The site on this phage tail protein from Pseudomonas sp. PA15(2017) poses a problem of mixed chemistry. It is largely loop, with phenylalanine, proline and leucine lying beside serine, glutamine and backbone carbonyls. A binder has to cover nonpolar surface while finding partners for any polar groups it takes out of water. The binder here is an antibody Fv, made of a heavy chain (HC) and a light chain (LC), with residues numbered sequentially along each chain as shown.

Target, possibly a single domain of the protein: MISIKLSPFRGDQPAPSVSTNGFALTINGEVFDFSPLQDGQALPATAVNSEWFTDEITRAGDTLFVTLRLPYGLNPSDAVAFPDPIRVTKAGTVKLPLDAGPDLAELPWPVDGEEAP

Starting design: VH: EVQLQESGPSLVKPSQTLSLTCSVTGDSVTSGAWSWIRKFPGNKLEYMGYIFEGDLTSYHPSLKSRISITRDTSKNQHYLQLSSVTTEDTATYYCANFTPDYWGEGTLVTVSA VL: DIVLTQSPATLSVTPGDSVSLSCRASQSVSNIFHWYQQKSHESPRLLIKYVTTLESGIPSRFSGSGSGTDFTLSINSVETEDFGMYFCQQWSNGLMTFGGGTKLEIK

All structures and effects on binding described here are computed predictions, not laboratory measurements. Each trial makes a change to the template, meaning the best design so far, and is compared with it. Binder residues carry an HC or LC label, and unlabelled residues belong to the target.

In the starting model, HC Ala33, HC Tyr50, HC Phe52 and HC Phe98 gather around Pro36. HC Tyr50 also hydrogen-bonds to the Pro36 backbone and to Gln38, while LC Trp91 rests against Ser35 and LC Tyr50 against Asn21.

Trial 1 is LC Ile32→Ser, in CDR-L1, where the isoleucine lies against Phe23. As long as this change is included, the binder is predicted to outbind the template, and it is carried forward. The serine has no lasting contact of its own, but HC Leu56 now meets Gln41 and Leu43, and the backbone of HC Thr57 hydrogen-bonds to Gln41. Removing a bulky side chain on the LC side may let the Fv settle closer on the HC side.

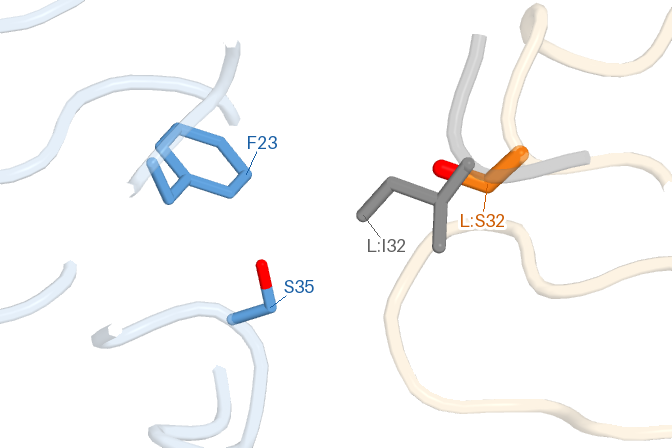
LC Ile32→Ser near Phe23 and Ser35, with the old side chain in gray, the new one in orange and target residues in blue. Throughout, dashed lines are the polar contacts of just the one model drawn; the text follows the consensus of the predictions, so the two can differ.

Trial 2 is LC Asn93→Lys, in CDR-L3. The asparagine only grazes Gln38, Arg59 and Asp62. The change probably impairs binding severely, and the template stays. No reliable model of the complex emerges, so the cause is uncertain. The longer side chain may be hard to accommodate, and its charge could be repelled by Arg59 as readily as attracted by Asp62.

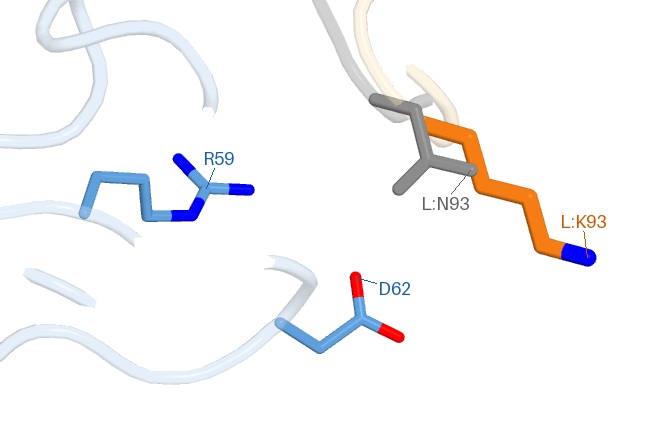
LC Asn93→Lys, overlaid on the template's pose, with Arg59 and Asp62.

Trial 3 is HC Ser58→Gly, in CDR-H2, where the template's serine sits against Gln38. The variant is predicted to bind the target far less tightly than the template does, and is dropped. Its position on the target is left unresolved. Glycine removes the side chain and frees the backbone, and either effect could undermine the fit beside Gln38.

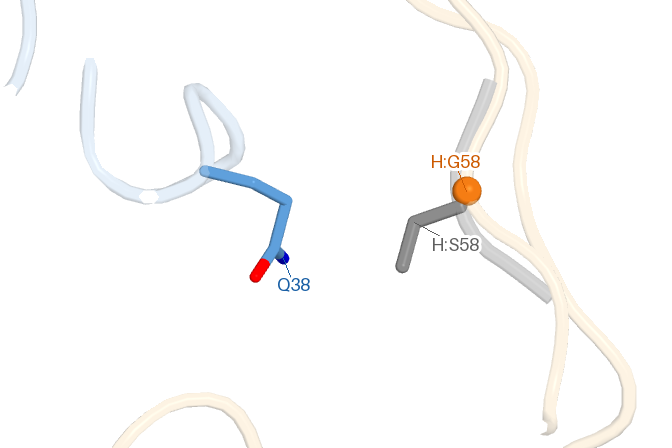
HC Ser58→Gly, overlaid on the template's pose, with Gln38.

Trial 4 is HC Ser58→Ala, replacing the same serine next to Gln38. The prediction: a much worse binder, so the template stands. Again there is no dependable binding arrangement. Alanine lacks only the hydroxyl and does not loosen the backbone as glycine does, which suggests that the missing polar group is the problem in both variants.

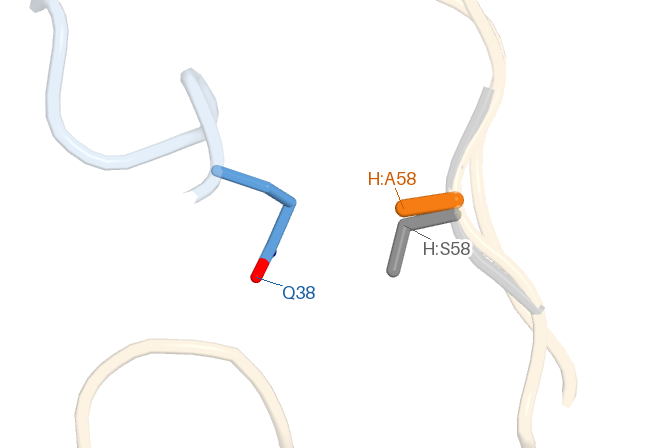
HC Ser58→Ala, overlaid on the template's pose, with Gln38.

Trial 5 is HC Ser58→Asn, again at the serine that touches Gln38. Predicted binding after this change is stronger, and the variant becomes the template. The asparagine stays against Gln38 and adds hydrogen bonds to the Pro36 backbone and to Gln41, although the bond from HC Thr57 to Gln41 disappears. An amide both donates and accepts hydrogen bonds, and this one seems to reach partners that are too far away for serine.

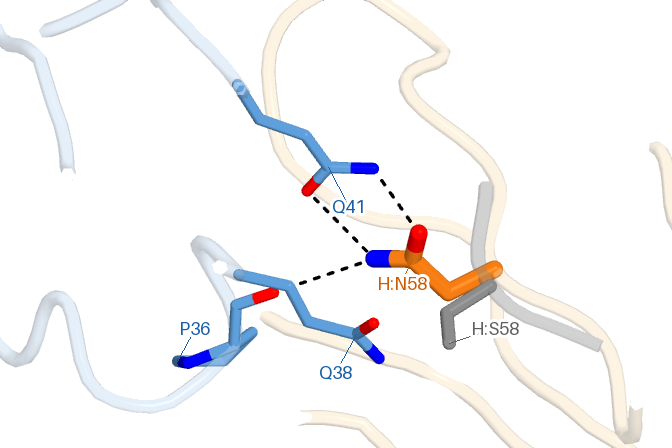
HC Ser58→Asn with Pro36, Gln38 and Gln41.

Trial 6 is HC Asn58→Gln, replacing the asparagine that links the Pro36 backbone to Gln41 and touches Gln38. With this change included, the binder is expected to fall far short of the template, which is retained. Glutamine still lies against Gln38 but makes none of the hydrogen bonds. The functional group is the same, so the extra methylene probably carries it out of alignment.

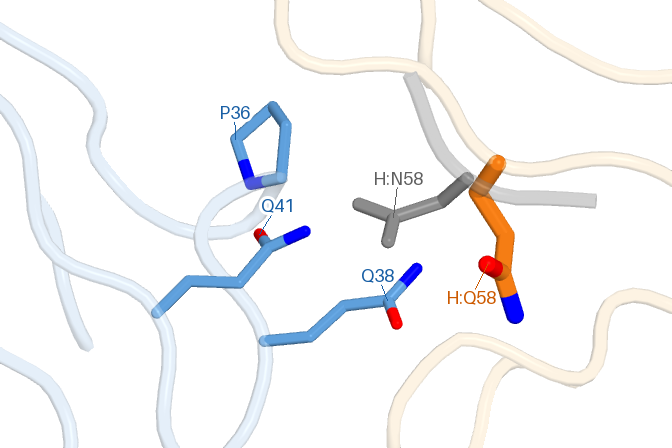
HC Asn58→Gln with Pro36, Gln38 and Gln41.

Trial 7 is LC Gly94→Ser, in CDR-L3, where the glycine is in marginal contact with Gln38. The change probably weakens binding and is not kept. The backbone of the serine hydrogen-bonds to Gln38, but HC Phe52 loses touch with Leu43. A side chain here may nudge the whole Fv, gaining a polar contact at the cost of nonpolar packing elsewhere.

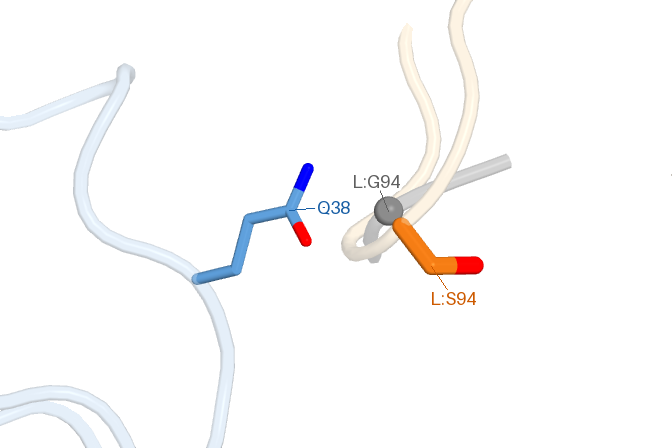
LC Gly94→Ser with Gln38.

Trial 8 is LC Gly94→Thr, at the same glycine on the fringe of Gln38. The modelled complex is far weaker than the template's, so the glycine stays. The prediction settles on no clear placement. Threonine branches close to the backbone and may be a poor match for a loop shape that glycine adopts easily.

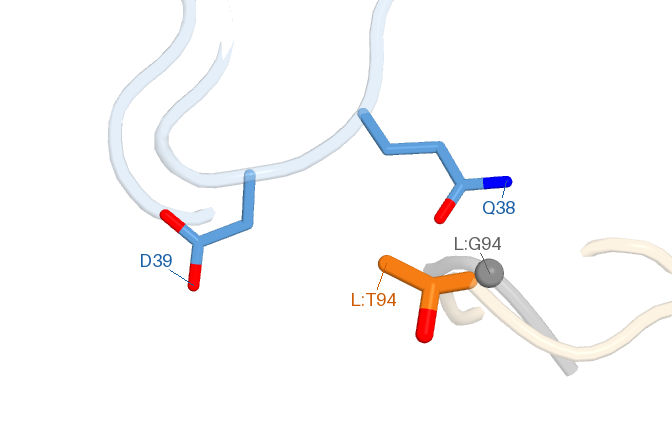
LC Gly94→Thr, overlaid on the template's pose, with Gln38 and Asp39.

Trial 9 is HC Leu56→Asn, in CDR-H2, where the leucine rests on Gln41 and Leu43. The computed result: a far worse binder, which is set aside. There is no trustworthy complex to inspect. Asparagine is similar to leucine in shape but polar, so the likely loss is the hydrophobic cover over Leu43.

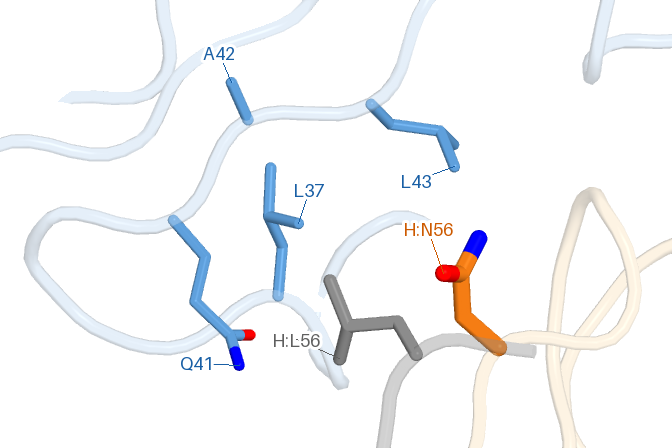
HC Leu56→Asn with Leu37, Gln41, Ala42 and Leu43.

Trial 10 is HC Asn58→His, replacing the amide that touches Gln38 and bonds to Gln41 and the Pro36 backbone. Binding after this change is predicted to be much weaker, and the asparagine is kept. Histidine retains only the contact with Gln38, the Fv shifts on the target, and HC Leu56 comes away from Gln41. The ring can form hydrogen bonds, but it appears too bulky or wrongly angled to form them here. Like glutamine, it suggests that polarity needs the proper geometry at this position.

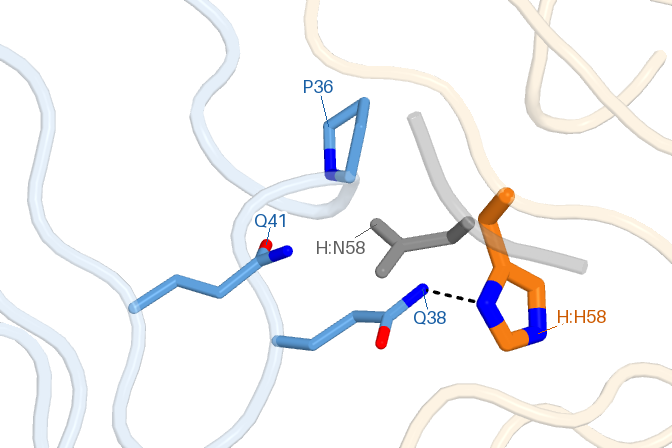
HC Asn58→His with Pro36, Gln38 and Gln41.

Trial 11 is LC Asn93→Tyr. In the current template this asparagine hydrogen-bonds to the backbone of Asp39. As long as the tyrosine is present, the binder is predicted to underperform the template by a wide margin, and the change is discarded. The bond is lost and the ring finds no stable contact in its place. Since charged lysine and neutral tyrosine both fare badly, a compact polar side chain is probably what suits this spot.

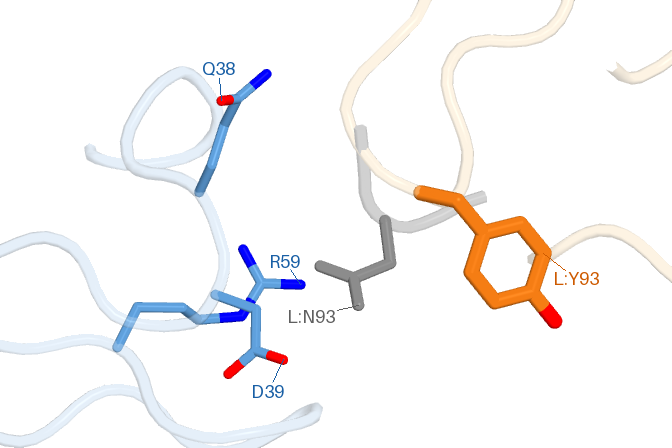
LC Asn93→Tyr with Gln38, Asp39 and Arg59.

Trial 12 is HC Phe52→Leu, in CDR-H2, where the ring lies against Phe34, Pro36 and Leu43. The change probably does great harm to binding and is not adopted. The variant cannot be placed on the target with confidence. Leucine is still hydrophobic, but it may be too small to span these residues, and it lacks the flat aromatic face that pairs well with proline and phenylalanine.

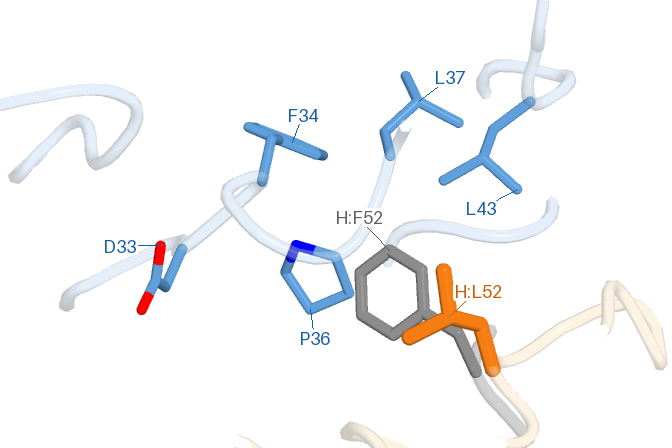
HC Phe52→Leu, overlaid on the template's pose, with Phe34, Pro36, Leu37 and Leu43.

Trial 13 is LC Gly94→Ala, at the glycine that skims Gln38. The variant is expected to bind far less tightly than the template, which is unchanged. No convincing complex is obtained. Even a methyl group is poorly tolerated, pointing to tight space or a backbone shape that needs glycine. The contacts do not explain why serine suffers less than alanine.

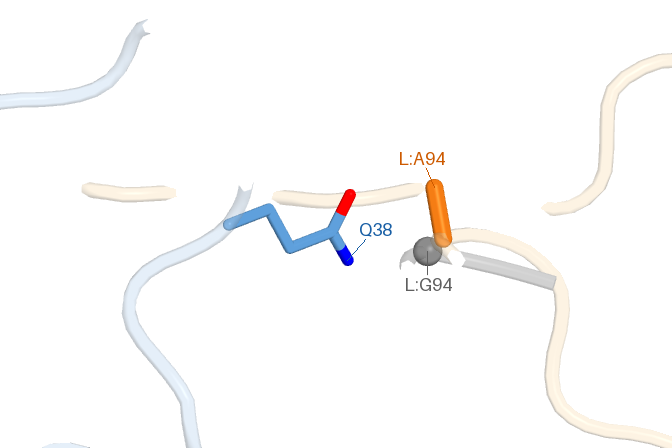
LC Gly94→Ala, overlaid on the template's pose, with Gln38.

Trial 14 is HC Glu53→Tyr, in CDR-H2, where the glutamate touches Leu43. The prediction: a far better binder, which becomes the template. Tyrosine keeps the contact with Leu43 and extends to Phe34 and to Ala47 and Val48. These form a nonpolar patch that offers a carboxylate little. The gain probably comes from covering it with an aromatic ring, and perhaps also from no longer holding a charge against it.

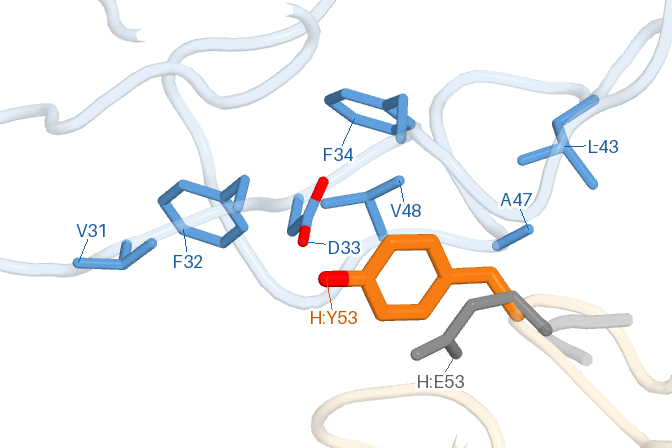
HC Glu53→Tyr with Phe34, Leu43, Ala47 and Val48.

Trial 15 is HC Phe98→His, in CDR-H3, where the phenylalanine presses on Ser35 and Pro36. Computed binding after the change is far weaker, so the phenylalanine stays. Histidine manages only a glancing contact with Asp33. LC Trp91 picks up a contact with Pro36, but Gln38 loses its hydrogen bonds to HC Tyr50 and to the backbone of LC Gly94, both present in this template. The smaller, more polar ring seems unable to hold the target loop in the same way.

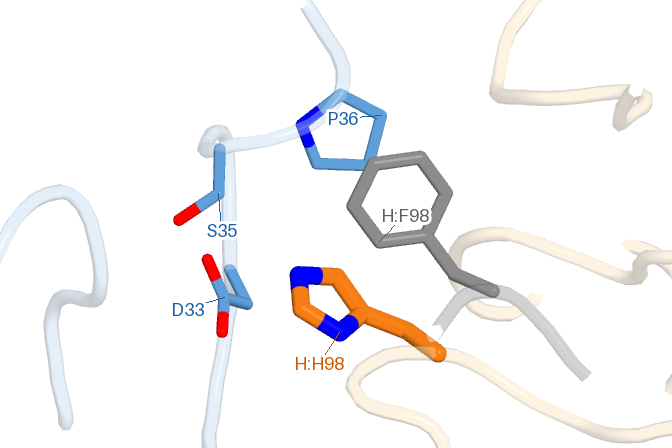
HC Phe98→His with Asp33, Ser35 and Pro36.

Trial 16 is HC Leu56→Tyr, replacing the leucine that covers Gln41 and Leu43. With this change included, the binder is predicted to underperform the template, and the leucine is retained. Tyrosine touches the same residues, but nearby HC Asn58 loses its contact with Gln38 and its bond to Gln41. The ring probably supplies the nonpolar surface that asparagine lacks at this position while crowding its neighbour.

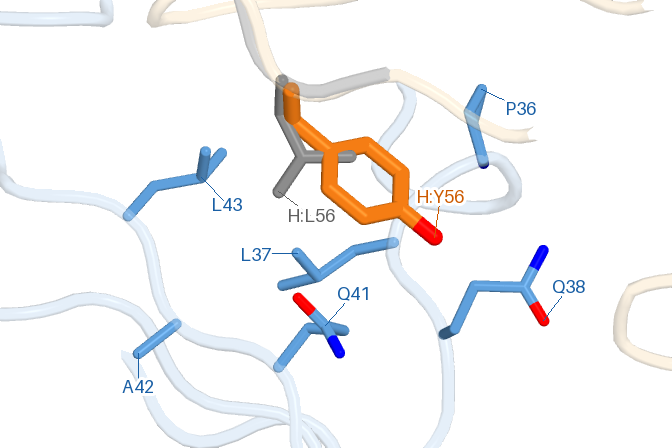
HC Leu56→Tyr with Gln38, Gln41 and Leu43.

Trial 17 is HC Phe98→Asn, again at the ring lying on Ser35 and Pro36. The change probably impairs binding greatly and is left out. Asparagine keeps no regular contact with the target, HC Tyr50 loses its bond to Gln38, and HC Phe52 leaves Leu37. LC Ser32 gains a hydrogen bond to Ser35 and LC Tyr50 meets Asn21 and Ala24, evidently without compensating. As with histidine, the likely cause is the loss of a large nonpolar face against Pro36.

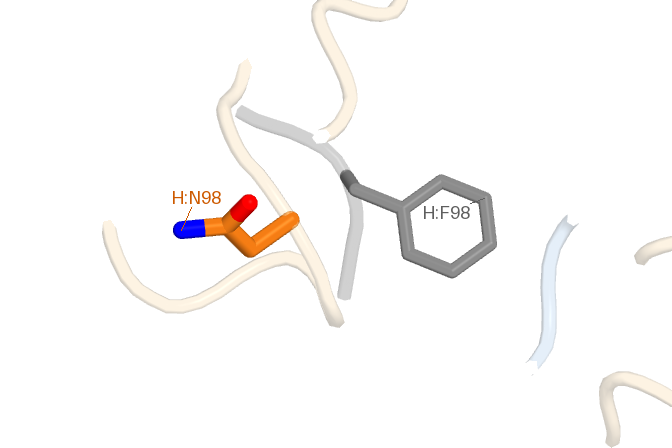
Close-up of HC Phe98→Asn, with the template overlaid on the variant's pose.

The best design overall is the one from trial 14, carrying LC Ile32→Ser + HC Ser58→Asn + HC Glu53→Tyr. It is predicted to bind far better than the starting design, and its interface is modelled with confidence.

Final design: VH: EVQLQESGPSLVKPSQTLSLTCSVTGDSVTSGAWSWIRKFPGNKLEYMGYIFYGDLTNYHPSLKSRISITRDTSKNQHYLQLSSVTTEDTATYYCANFTPDYWGEGTLVTVSA VL: DIVLTQSPATLSVTPGDSVSLSCRASQSVSNSFHWYQQKSHESPRLLIKYVTTLESGIPSRFSGSGSGTDFTLSINSVETEDFGMYFCQQWSNGLMTFGGGTKLEIK

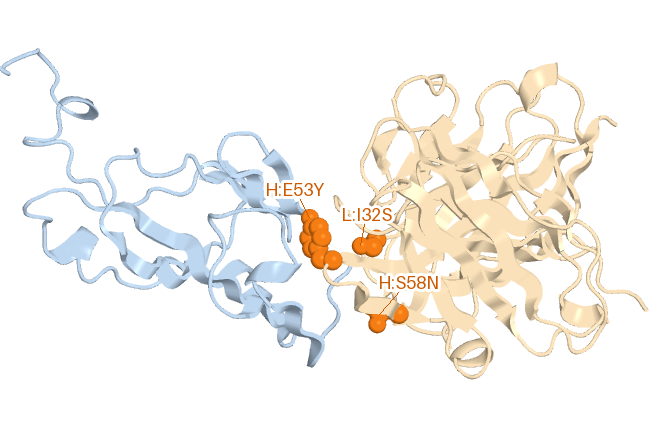
The whole final complex, with the target in pale blue, the binder in pale orange and the side chains changed from the start as orange spheres.

On this target, the predictions favor an interface carried mainly by CDR-H2 and centred on Pro36, which is enclosed by HC Ala33, HC Tyr50, HC Phe52 and HC Phe98. They favor phenylalanine at HC 52 and HC 98, tyrosine at HC 53 to cover Phe34, Leu43, Ala47 and Val48, and a medium-sized hydrophobic residue, leucine, at HC 56. At the polar edge, Gln38 takes hydrogen bonds from HC Tyr50 and the LC Gly94 backbone, and the short amide of HC Asn58 suits the space between Gln38 and Gln41.

On the LC, the predictions favor small residues: serine over isoleucine at LC 32, asparagine at LC 93 and glycine at LC 94. They argue against shrinking the rings around Pro36, putting asparagine or glutamate on the nonpolar patch at Leu43, adding bulk in CDR-L3 or at HC 56, and giving HC 58 a side chain that is nonpolar or larger than asparagine.